The surface we are looking at belongs to the bacterial UPF0235 protein X474_01765. Our binder, a nanobody, covered two helical stretches and the loop residues beside them, a patch rich in lysine and arginine.

Here is the target: MLELKPSADGVSFAVKVTPRASKDSLNGVVEGVLKIRLNAPPVDGAANKALVRFLAKTLNTSKSRVKIISGEKSRQKRIKVSGITPEEVKKGLGV

And here is the starting nanobody: QVQLQESGGGLVQPGGSLRLSCAASGRIFSDHRTGWFRQAPGKGREFVASIQGDDDDTDYTDSVKGRFTISRDNAKNTMYLQMNNLKPEDTATYYCARIKYGARDYSASNADHWGQGTQVTVSS

Co-folded model of the target and the binder:
């Protein structure tokens, strides 16, 4: 089950990113971490931009509301999404 | 609460064009995915097109691909639908709406902030 940490202005959660996929997709939850495949090269800036864009699209929110708050150079990252409830995140991520 | 208002509808011949506008009373299009729906008499509201808030990502229902183009101007706080090569089956009331956060499809139940609608009639 994905661990969601609510806050005053949003929700945070952990992801693990696999780059160089044929398309962007959600790949389930393992030990509380959301696995995501990205169609992006394994270059820090490109993969991070693809992640933010994919999550914003998946949740119907803006890229400006999706931040990588830790792990920018790691495959395991923490994401914060502003202005959204945990229930909306669970719905959008299918978890 | 932000209000949405559609305009630009009218009567047009088959093959004609119209451009619909959706004006917002406040900030909505830059922060949300938003879109156009339509409702023919006796039917439910069905998805037409959507556009991402701060990205050029768009989706279209199959029957309008290549004929309709959704766009927005965040500075003018307005969303648009350019409708080309109109057909009688495009006749409907057109609504703009916000797509709810976390929605997994474009059913009408996943949209809100509905405008009042603008009529498009395609008839010879």

Numbering runs sequentially along each chain, not by an antibody scheme. Every structure and outcome was computed, by comparing predicted interfaces, and none was measured. Edits are always in the binder, and each trial was judged against the baseline, the best design up to that point.

With Arg33Lys + Tyr101Phe, our first trial, the binder was predicted to hold the target less firmly. In CDR1, lysine kept arginine's contacts with target Asn60 and added a hydrogen bond to it. In CDR3, phenylalanine lacked the hydroxyl that had bonded to target Arg65, and binder Ile99 slipped off Asn60. Either loss may have contributed.

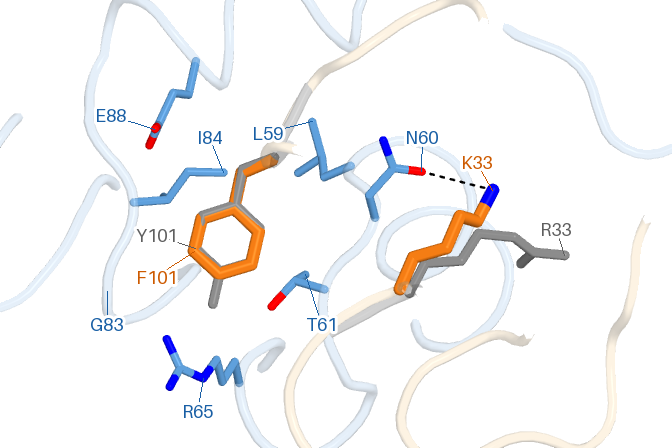
Arg33Lys + Tyr101Phe near target Asn60, Arg65 and Glu88, with old side chains gray, new ones orange and target residues blue. The close-ups each come from a single predicted structure, whose polar contacts are dashed; some don't hold up in repeat predictions, and the text doesn't count them.

Asp57Tyr + Gly102Ala was likely on par with the baseline, which stayed. Tyrosine in CDR2 still lay against target Lys57 but gave up the salt bridge. Alanine traded glycine's backbone hydrogen bonds with target Leu59 and Gly92 for contact with Lys91. New hydrogen bonds from binder Arg33 and Tyr101 may have compensated.

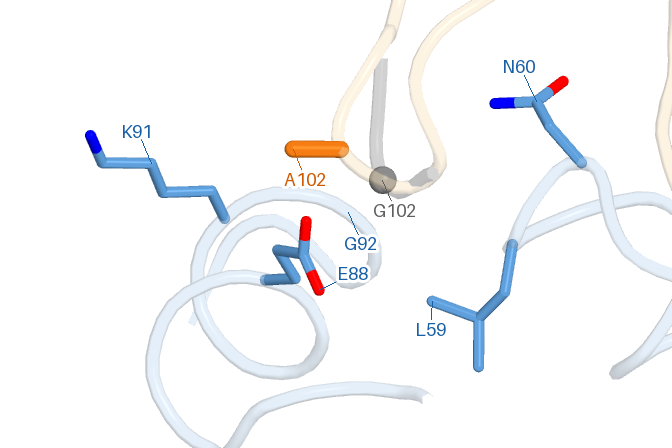
Gly102Ala beside target Leu59, Lys91 and Gly92.

What happened to predicted binding with Asp31Tyr + Ser109Ala was that it fell sharply. The variant could not be placed reliably on the target. Binder Ser109 had made no steady contact, whereas Asp31 had formed a salt bridge with target Arg65 and a backbone bond with Ser62, so I would suspect the missing charge.

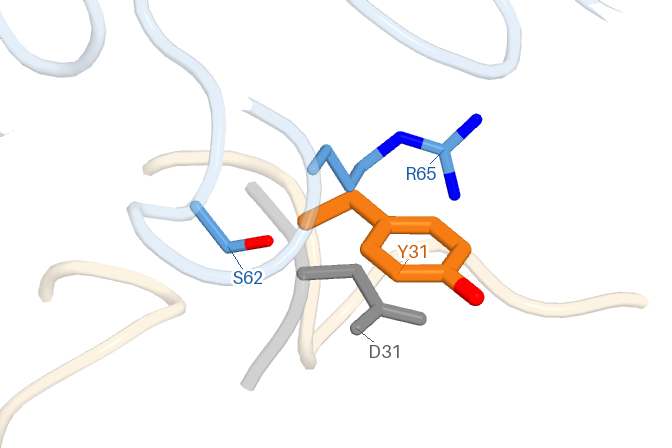
Asp31Tyr beside target Ser62 and Arg65.

If I had to sum up the prediction for Asp57Glu + Ala103Gly, it would be much worse. No dependable complex emerged. Glutamate retained the charge that had paired with target Lys57, and glycine retained the backbone that had bonded to Asn60, so the old contacts did not explain this.

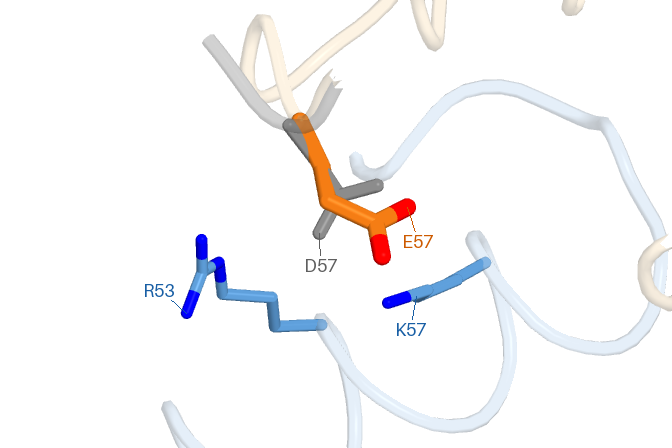
Asp57Glu near target Arg53 and Lys57, superimposed on the baseline's pose.

Our calculations indicated that Asp57Arg + Tyr101Pro strongly disfavored complex formation, leaving the binding mode uncertain. Arginine put a positive charge where aspartate had paired with target Lys57, inviting repulsion. Proline removed the ring that had rested on target Asn60, Thr61, Ile84 and Glu88. This trial could not separate the two effects.

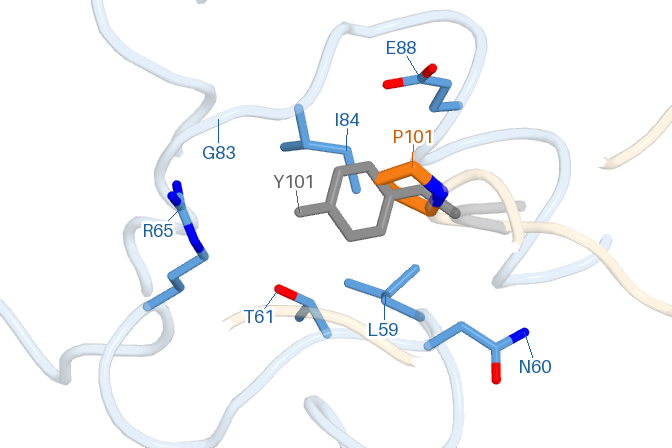
Tyr101Pro among target Asn60, Thr61, Ile84 and Glu88.

When Asp55Trp + Ile99Asn went into the binder, expected binding dropped steeply, with no trustworthy arrangement to inspect. Tryptophan could not reproduce aspartate's salt bridge from CDR2 to target Arg53, and polar asparagine replaced a hydrophobic CDR3 side chain that had leaned on Asn60.

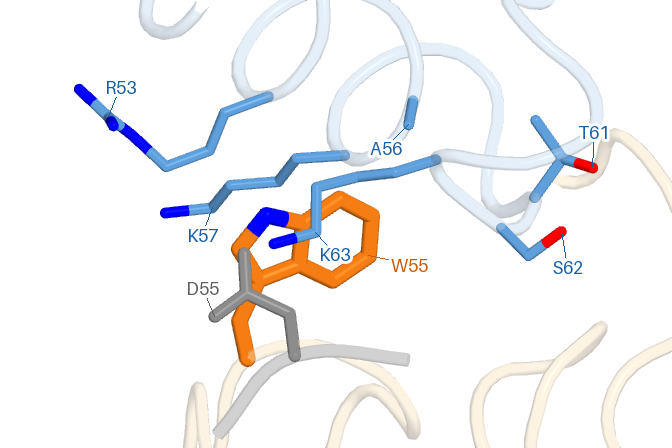
Asp55Trp near target Arg53 and Lys63.

With Asp31Asn + Tyr101Arg, the modelled binder held the target far less firmly. Asparagine, aspartate's size but neutral, only grazed target Arg65. The new arginine hydrogen-bonded to target Thr61 but brought its positive charge near that same Arg65. Attraction had plausibly turned into repulsion there.

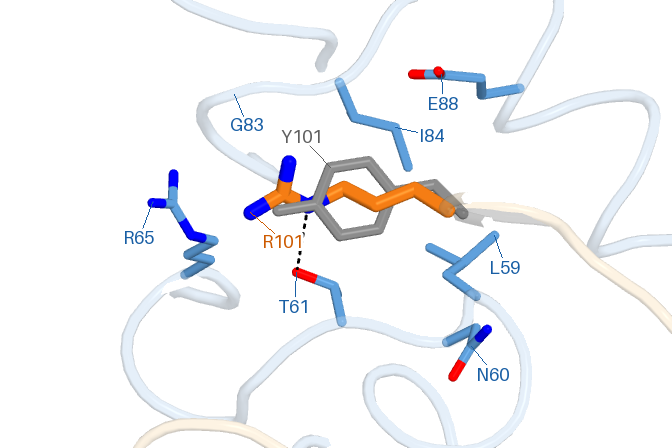
Tyr101Arg near target Thr61 and Arg65.

Arg33Lys + Asp55Glu likely made a poorer binder than the baseline. Glutamate formed salt bridges with target Arg53 and now Lys63, though it no longer nestled against Arg53. Lysine again bonded to target Asn60, and binder Ile99 again lost touch with it. That repeat cast suspicion on the lysine, without isolating it.

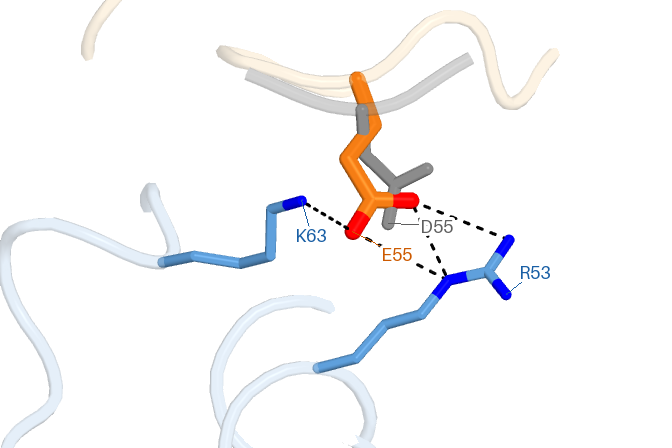
Asp55Glu with target Arg53 and Lys63.

With Asp31Leu + Arg33Lys, predicted binding went a long way down. The model settled on no convincing complex. Leucine offered target Arg65 no counter-charge, which may explain why this fared worse than the earlier designs with lysine facing target Asn60.

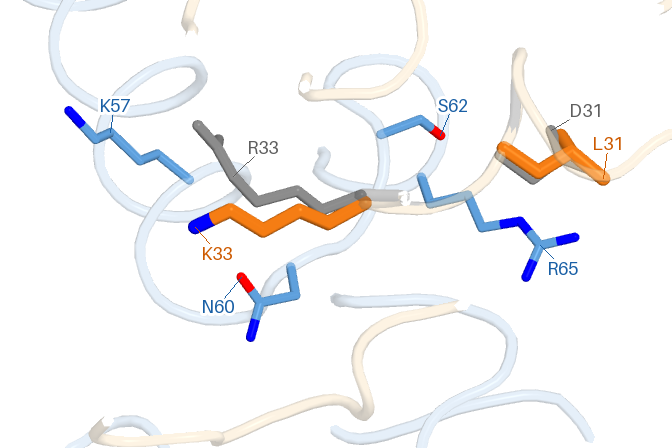
Asp31Leu + Arg33Lys near target Asn60, Ser62 and Arg65, superimposed on the baseline's pose.

My summary of Ser30Thr + Asp31Trp would be much worse, as computed. Again the placement was unreliable. Binder Ser30 had merely brushed target Ser62, and threonine was a modest change, so the likelier cause was a bulky, neutral ring replacing the partner of target Arg65.

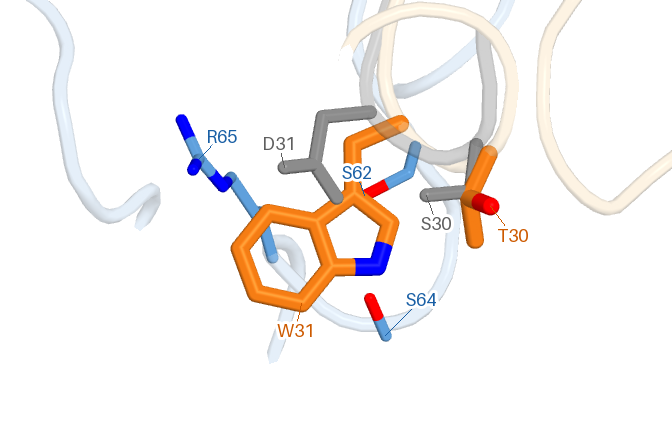
Ser30Thr + Asp31Trp near target Ser62, Ser64 and Arg65, superimposed on the baseline's pose.

The calculations indicated that Gln52Leu + Asn110Ser favored complex formation. In CDR2, glutamine had hydrogen-bonded to the backbone of target Ala56 and Thr61, while leucine settled against Ala56, Lys57 and Asn60. Serine in CDR3 gave up asparagine's bond to target Lys91, and binder Arg33 gained one to Asn60. Snug nonpolar contact may have outweighed the lost bonds, though neither edit was tested alone. Both were carried forward as the new baseline.

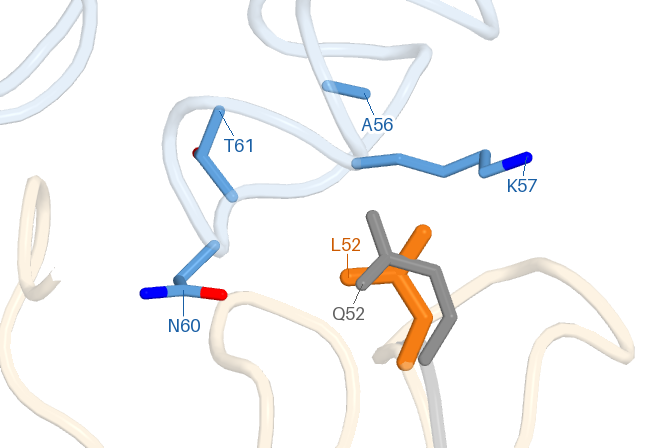
Gln52Leu beside target Ala56, Lys57, Asn60 and Thr61.

Once Arg33Pro + Asp54Phe was made in this binder, expected binding fell heavily, and no credible complex was found. Proline has no backbone NH and could have disrupted the main-chain pairing with target Asn60. Phenylalanine removed the CDR2 carboxylate that had bonded to the backbone of target Lys63 and Ser64.

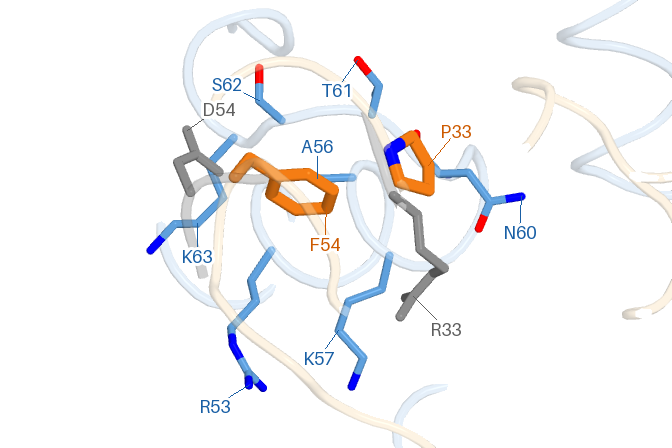
Arg33Pro + Asp54Phe near target Asn60, Ser62 and Lys63, superimposed on the baseline's pose.

With Leu52Ile + Gly102Asp, the binder was predicted to grip the target less firmly. Isoleucine, branching nearer the backbone, touched target Asn60 and Thr61 but left Ala56 and Lys57. Aspartate exchanged glycine's backbone bonds for contact with target Glu88 and Lys91. Despite new hydrogen bonds elsewhere, binder Asp54 lost its hold on target Ser62, Lys63 and Ser64, so a shifted CDR2 may have been the cost.

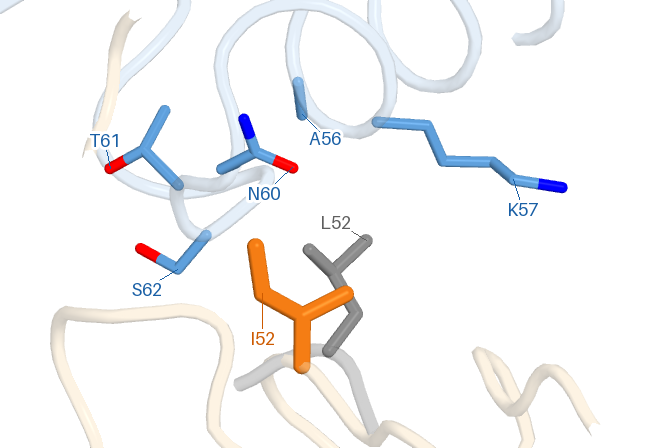
Leu52Ile beside target Ala56, Lys57, Asn60 and Thr61.

Asp31Trp + Gly102Trp likely gave a far poorer binder than the baseline. Binder Trp31 lay against target Arg65 and made backbone bonds to Thr61 and Ser62, but no salt bridge. Trp102 met target Glu88 and Lys91 in place of glycine's backbone bonds, and binder Asp55 lost its salt bridge to Arg53. The added bulk apparently could not replace charge pairing.

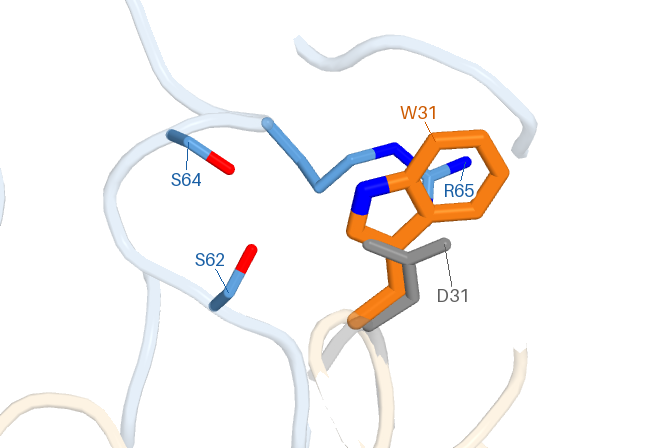
Asp31Trp beside target Ser62, Ser64 and Arg65.

What Tyr101His + Ala103Leu did to modelled binding was send it sharply down, leaving the complex poorly defined. Histidine put a smaller, polar ring where tyrosine had touched target Asn60, Thr61, Ile84 and Glu88. Leucine may have crowded the spot where alanine's backbone had bonded to Asn60.

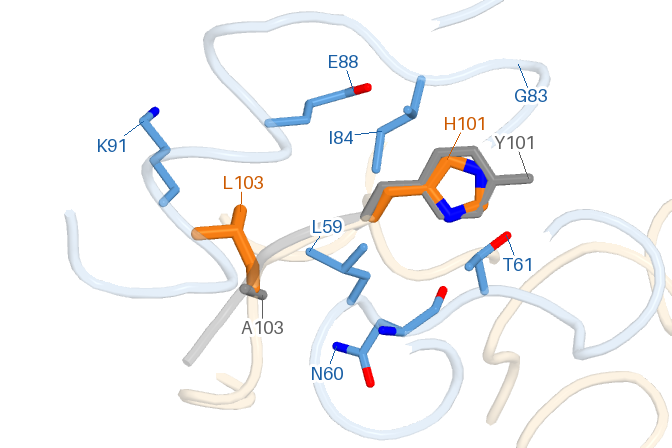
Tyr101His + Ala103Leu near target Asn60, Ile84, Glu88 and Lys91.

In a word, the prediction for Tyr101Pro + Gly102Glu was better. Proline kept tyrosine's contact with target Ile84 and Glu88 and made a backbone bond to Asn60, while binder Asp31 gained backbone bonds to Thr61 and Ser62. Glutamate swapped glycine's bonds to target Leu59 and Gly92 for contact with Lys91 and Glu88, despite sharing the latter's charge. Together they may have set CDR3 in a more suitable shape. Proline had fared badly alongside Asp57Arg, so context evidently mattered. Both edits were kept.

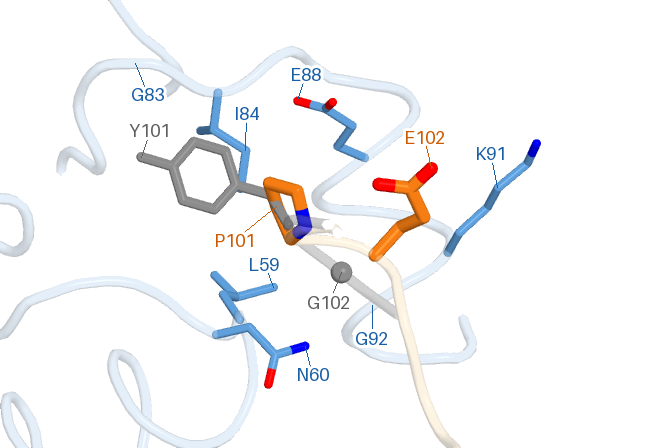
Tyr101Pro + Gly102Glu near target Asn60, Ile84, Glu88 and Lys91.

That made the best design Gln52Leu + Tyr101Pro + Gly102Glu + Asn110Ser, with a confidently modelled interface and better predicted binding than the start.

Here is its sequence: QVQLQESGGGLVQPGGSLRLSCAASGRIFSDHRTGWFRQAPGKGREFVASILGDDDDTDYTDSVKGRFTISRDNAKNTMYLQMNNLKPEDTATYYCARIKPEARDYSASSADHWGQGTQVTVSS

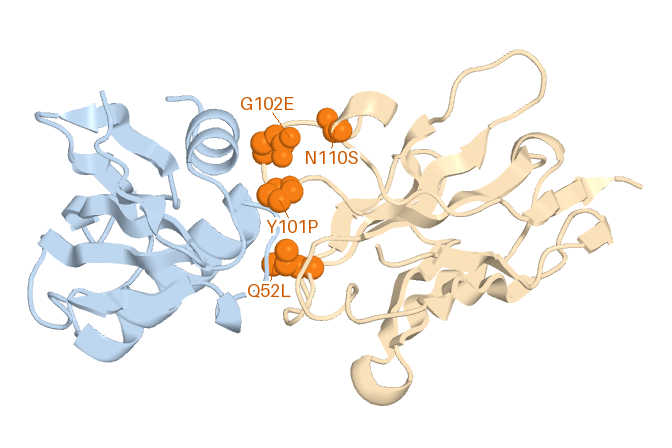
The whole final complex, with the target pale blue, the binder pale orange and side chains that differ from the start as orange spheres.

So what did this target want? With the caution that edits always came in pairs, the predictions favored aspartates facing its basic patch: binder Asp31 at target Arg65, Asp54 at the backbone of Lys63 and Ser64, and Asp55 at Arg53 and Lys63. Asp57 paired with target Lys57, although one design with tyrosine there broke even.

Around target Asn60, they favored binder Arg33, hydrophobic Leu52 and Ile99, and backbone hydrogen bonds from Lys100, Pro101 and Ala103. Pro101 and Glu102 together suited the surface at target Ile84, Glu88 and Lys91, with binder Arg104 against Gly92.

The predictions argued against any design that gave up the charge at binder position 31, placed arginine opposite target Lys57 or Arg65, or put bulky rings at binder position 54 or 55. Even designs with conservative swaps, such as Arg33Lys or Leu52Ile, lost ground in the models.